# Minibinder design against a Paracoccus response regulator

The target is a response regulator from Paracoccus, possibly a single domain of it.

Target sequence: MMYRIMIVEDEYWTAMHLANEARDRRAIVLGPISSIEKAVKFLEGPEPPDVAILDIQLRFDEVFPLADMMREARIPFIFATGYEPEDLPERFSDVPHFVKPFMGGECIEAVLDLAAAKRAAE

Starting binder: SEDDFDFLTPEEKELFDRGFPRVMALARAAGGDREGKKRARRAHRRIRRAYRIYQTDRDAGQEFIIAFLQ

All structures and binding outcomes here are a model's in silico predictions, not measurements.

## 1. Positions 17, 44 and 45

In silico, D to L at position 17, H to Y at 44 and R to Q at 45 should together raise affinity over the starting binder. On helix 1, L17 gives up a hydrogen bond to target Y12 but packs against both Y12 and M16, a plausible nonpolar fit. On helix 2, Y44 keeps the histidine's contacts with target E11, K100 and P101 and adds hydrogen bonds to W13 and T14. Previously unengaged, position 45 reaches target Y83 and E84. This variant becomes the current lead.

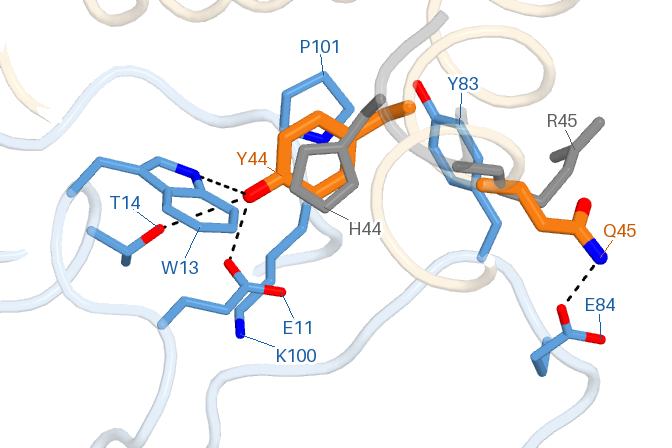
H to Y at 44 and R to Q at 45 near target E11, W13, Y83 and K100, with old side chains gray, new ones orange and target residues blue. Only one of the repeated predictions is pictured each time, with dashes for its possible hydrogen bonds; the discussion ignores those that don't recur across predictions.

## 2. Positions 4, 5 and 52

With D to E at position 4, F to Y at 5 and R to H at 52, predicted affinity sinks below the current lead's. In the N-terminal loop, the longer E4 keeps the salt bridge to target K38 but loses the hydrogen bonds to S35. Y5 gains a hydrogen bond to the target's E9 backbone while leaving P32 and S34. On helix 2, H52 loses arginine's salt bridge to target D10 and hydrogen bond to Q57. The lost polar contacts may outweigh the new one.

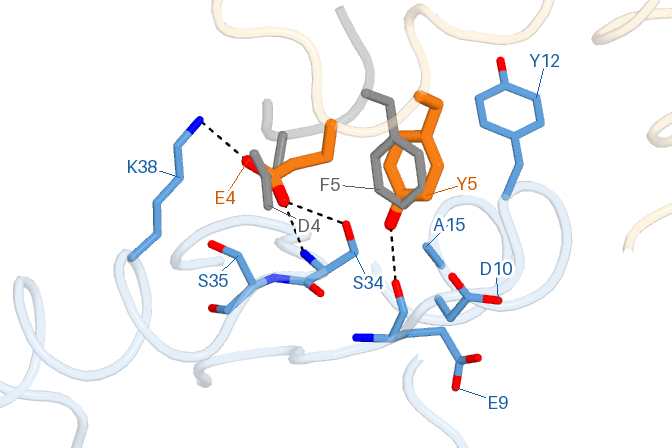
F to Y at 5 and D to E at 4 beside target E9, Y12, S34, S35 and K38.

## 3. Positions 4, 24 and 27

Under D to E at position 4, M to R at 24 and A to E at 27, interaction with the target is predicted to be strongly disfavoured. No reliable bound structure emerges. In the current lead, helix 1 lays M24 against target H17 and M103, and A27 against P101, F102 and M103. Putting charges on this mostly nonpolar surface is probably costly, and E4 may again disturb the loop.

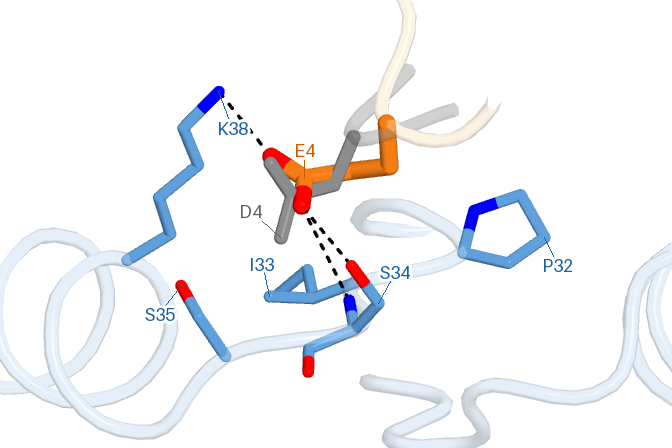
D to E at 4 with target P32, I33, S34, S35 and K38.

## 4. Positions 37, 51 and 55

K to M at position 37, Y to V at 51 and Q to E at 55, all on helix 2, should sharply lower predicted affinity. The model cannot place this binder with confidence. Binder K37 has no lasting contact to lose, but Y51 packs against target E11 and W13 and hydrogen bonds to the D10 backbone, which valine's side chain cannot do. E55 also puts an acid where glutamine bonded to target D10, inviting repulsion.

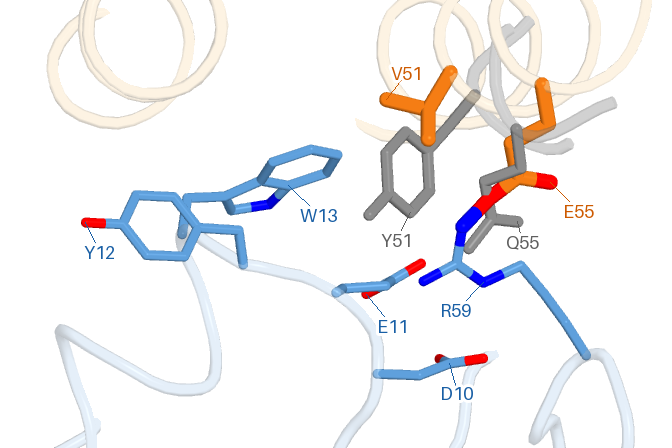
Y to V at 51 and Q to E at 55 near target D10, E11, W13 and R59.

## 5. Positions 27, 48 and 51

With A to M at position 27, R to N at 48 and Y to K at 51, computed affinity falls far below the current lead's. The binding mode becomes uncertain. On helix 2, R48 forms a salt bridge with target E11 and a hydrogen bond with Q57, and asparagine lacks its charge and reach. Lysine at 51 removes the aromatic ring. These losses obscure whether M27 fits against target P101 to M103.

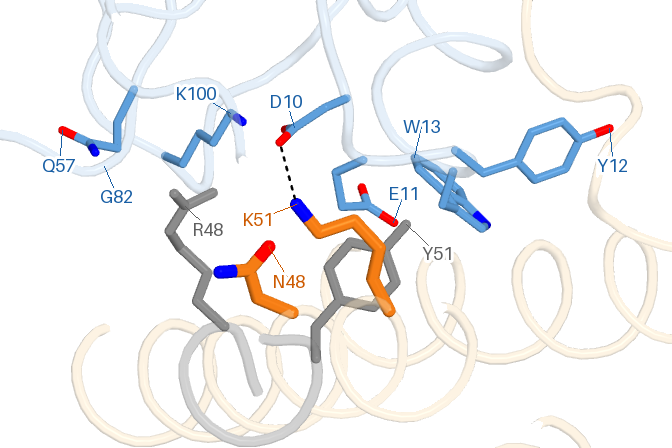
Y to K at 51 and R to N at 48 near target D10, E11, W13 and Q57.

## 6. Positions 3, 48 and 51

Under D to L at position 3, R to Y at 48 and Y to R at 51, modelled binding is heavily disfavoured. No dependable complex is predicted. Binder D3 only grazes target P32, so the helix 2 substitutions are likelier causes. Exchanging arginine and tyrosine preserves the pair's composition, suggesting that placement matters: the charge by target E11, the ring by W13.

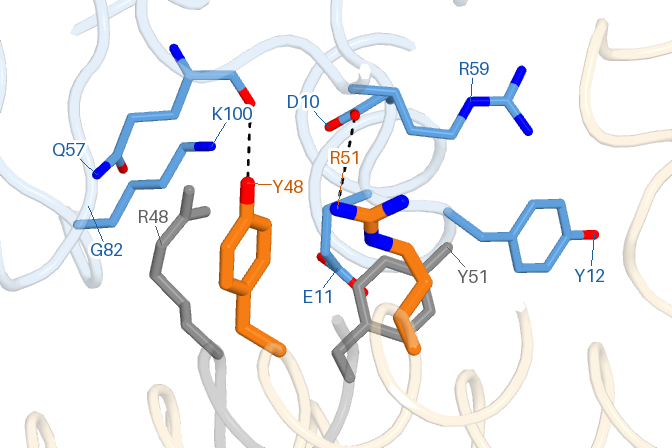
R to Y at 48 and Y to R at 51 around target D10, E11, Y12 and Q57.

## 7. Positions 51, 52 and 64

In silico, Y to M at position 51, R to H at 52 and F to M at 64 should greatly lower affinity. M51 still touches target W13 but loses D10 and E11. H52 gives up its bonds to target D10 and Q57 and merely brushes R59. On helix 3, M64 drops phenylalanine's contact with target W13. Methionine seems to supply only part of what these rings offer.

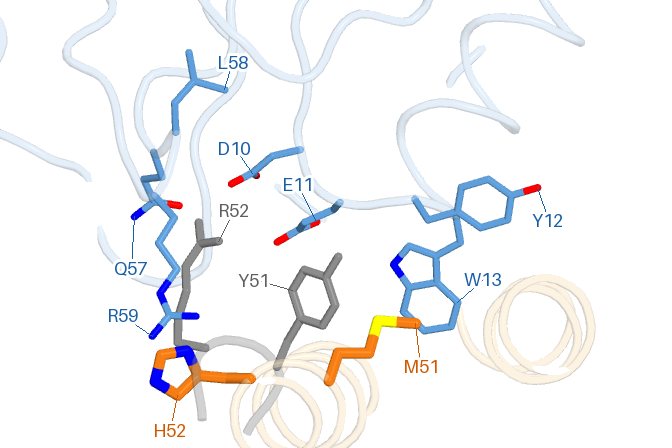
Y to M at 51 and R to H at 52 near target D10, E11, W13, Q57 and R59.

## 8. Positions 8, 47 and 48

The variant with L to G at position 8, I to V at 47 and R to Q at 48 probably has far less affinity than the current lead. Its bound position is unresolved. Glycine removes the loop side chain resting on target Y12, valine shortens one that scarcely reaches W13, and neutral glutamine cannot form the salt bridge to E11. Any of these could contribute.

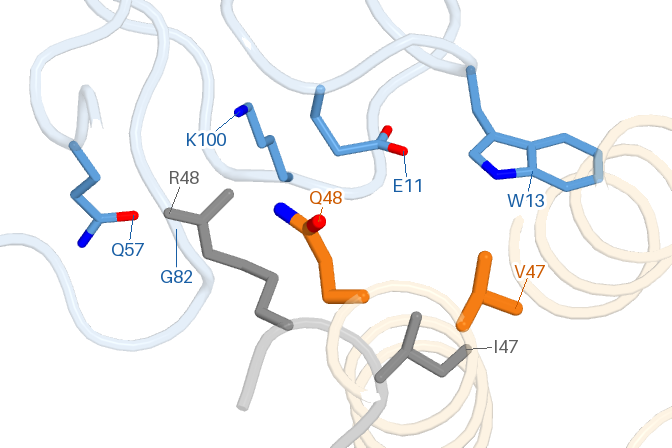
R to Q at 48 and I to V at 47 near target E11, W13 and Q57.

## 9. Positions 5 and 15

Under F to Y at position 5 and L to R at 15, interaction with the target is predicted to be favoured. Y5 hydrogen bonds to the target's E9 backbone and, while leaving D10, keeps Y12, A15, P32 and S34 and adds M16 and I33. Position 15, on helix 1, makes no lasting contact either way. Tyrosine is therefore the likelier contributor, which would point to its companion substitutions as the problem in variant 2. Both changes enter the current lead.

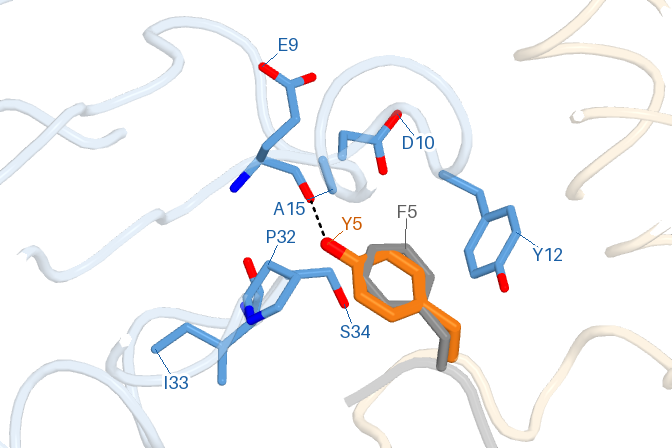
F to Y at 5 among target E9, Y12, A15, P32 and S34.

## 10. Positions 41, 47 and 68

R to Y at position 41, I to V at 47 and F to A at 68 should markedly lower predicted affinity. On helix 2, Y41 trades arginine's packing against target V99 for glancing contacts with G82, Y83, K100 and P101. V47 does pack against target W13, but A68 on helix 3 loses that residue. Removing a large ring could also loosen the binder's own core.

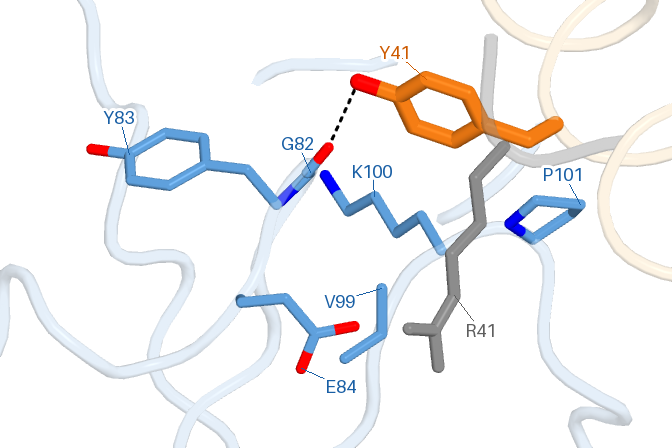
R to Y at 41 near target G82, Y83, V99, K100 and P101.

## 11. Positions 8, 26 and 48

With L to Y at position 8, L to A at 26 and R to Y at 48, expected affinity drops well below the current lead's. No convincing complex forms in the model. The substitutions replace leucines that pack against target Y12 and P101, and again remove the salt bridge to E11. Binder R48 sits near the like-charged target K100, but any relief from that repulsion does not rescue this variant.

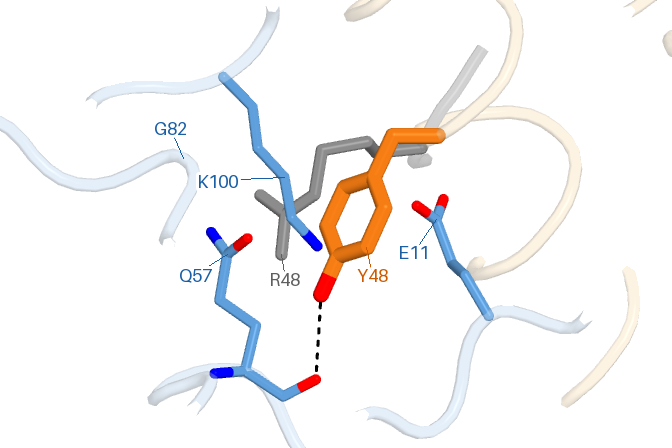
R to Y at 48 with target E11, Q57, G82 and K100.

## 12. Positions 2, 27 and 47

Under E to D at position 2, A to L at 27 and I to L at 47, computed binding is favoured. L27 meets the same target residues as alanine, P101, F102 and M103, presumably covering more of their nonpolar surface. L47 turns a marginal contact with target W13 into real packing. Position 2 stays unengaged. Elsewhere, binder L17 reaches target W13 and binder R41 bonds to the target's K100 backbone. All three substitutions join the current lead.

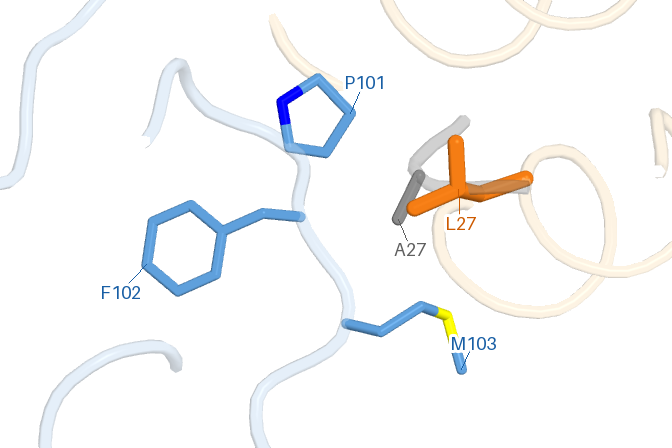
A to L at 27 against target P101, F102 and M103.

## 13. Positions 2, 8 and 44

In silico, D to E at position 2, L to E at 8 and Y to F at 44 should substantially lower affinity. F44 packs against target W13, K100 and P101 but, lacking a hydroxyl, loses the hydrogen bond to E11. E8 abandons target Y12. Binder E2 picks up target M16, apparently too little to offset both losses.

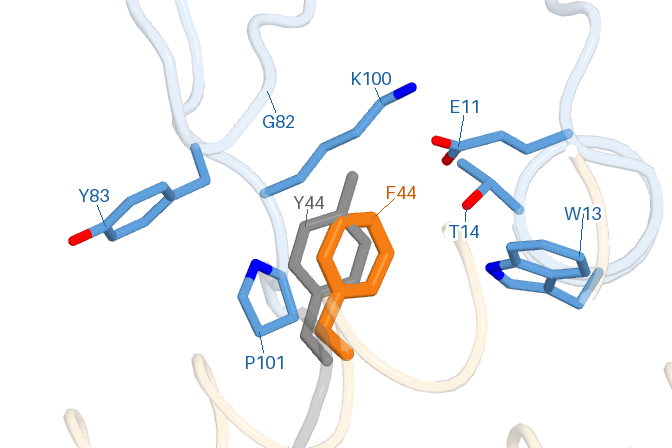
Y to F at 44 near target E11, W13, K100 and P101.

## 14. Positions 5, 27 and 48

With Y to F at position 5, L to I at 27 and R to T at 48, affinity probably sinks far below the current lead's. F5 packs broadly but loses the hydrogen bond to the target's E9 backbone. I27 keeps leucine's partners. Short, neutral T48 only skims target E11 and W13, and the salt bridge is gone. Since phenylalanine served at position 5 in an earlier lead, T48 is the stronger suspect.

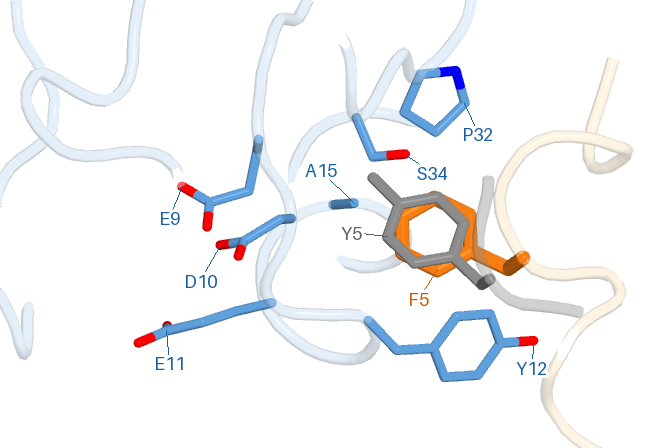
Y to F at 5 beside target E9, D10, Y12, A15 and P32.

## 15. Positions 18, 20 and 21

Under R to Q at position 18, F to H at 20 and P to A at 21, all on helix 1, modelled interaction is favoured. H20 packs against target W13 and H17 just as phenylalanine does, and positions 18 and 21 stay off the target, so these contacts do not explain the gain. Replacing proline may steady the helix. Elsewhere, binder Y44 gains a hydrogen bond to target Q57. This variant becomes the current lead.

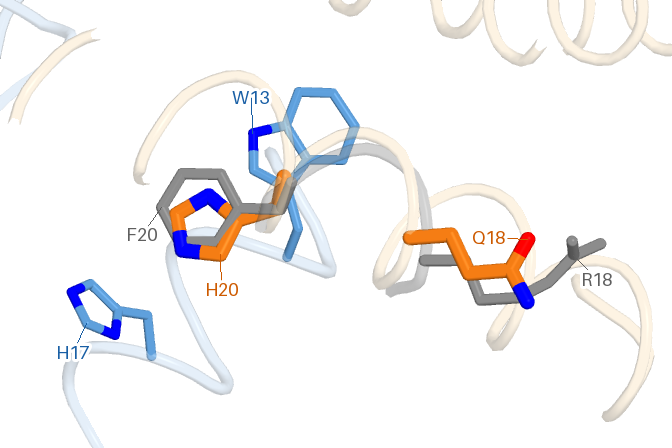
F to H at 20 and R to Q at 18 with target W13 and H17.

## 16. Positions 4, 8 and 17

D to Y at position 4, L to Y at 8 and L to V at 17 should steeply lower predicted affinity. Y4 loses the salt bridge to target K38 and the hydrogen bonds to the S34 and S35 backbone, shifting toward D10, R59 and F60. Y8 loses target Y12, while the shorter V17 keeps Y12 but drops W13 and M16. The loop's new contacts seem a poor exchange.

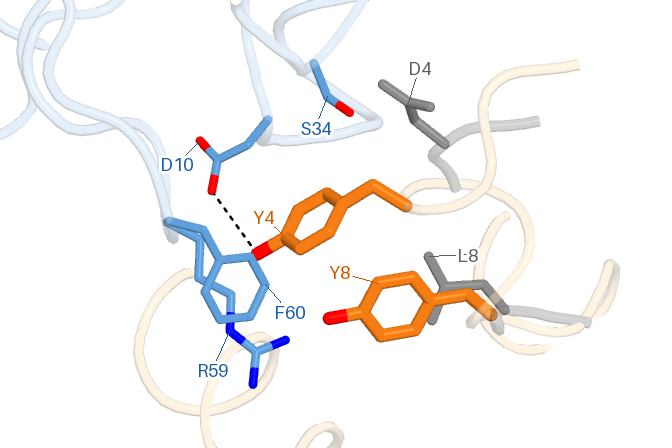
D to Y at 4 and L to Y at 8, with the old binder laid onto the new pose, near target D10, S34, R59 and F60.

## What the predictions favor

Variant 15 is the best design, combining the substitutions of variants 1, 9, 12 and 15. Its interface is confidently modelled, and its predicted binding is far better than the starting binder's.

Final binder: SDDDYDFLTPEEKERFLQGHARVMALLRAAGGDREGKKRARRAYQRLRRAYRIYQTDRDAGQEFIIAFLQ

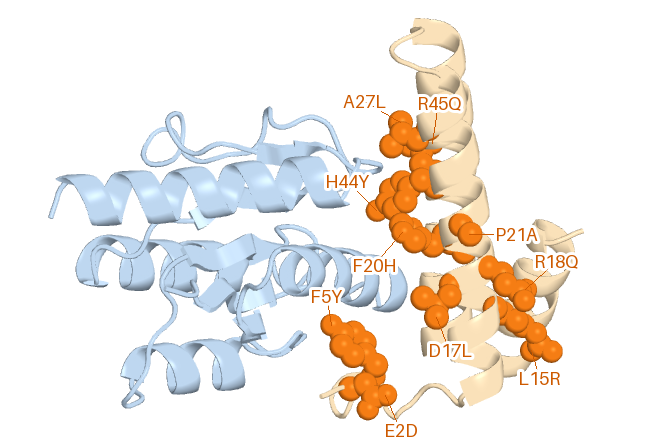
The final complex, with the target pale blue, the binder pale orange and side chains that differ from the start as orange spheres.

Every variant changes several positions, so individual preferences are inferences. On helix 2, the predictions favor a polar cluster around target E11: arginine at 48 for the salt bridge, tyrosine at 44 bonding to E11 and Q57, and tyrosine at 51 bonding to the D10 backbone while packing against W13. Every variant that replaces R48 or Y51 is predicted to bind far worse.

In the binder's loop, they favor a short acid at 4 for target S34, S35 and K38, and tyrosine at 5 for the E9 backbone. Nonpolar surfaces appear to suit leucine: at 8 against target Y12, at 17 across Y12, W13 and M16, at 47 against W13, and at 27 over P101 to M103. A ring at 20 covers target W13 and H17.

The predictions argue against lengthening or neutralizing binder D4, replacing L8, removing the hydroxyl at 44, putting charges at 24 and 27, and giving up the charge at 48 or the ring at 51.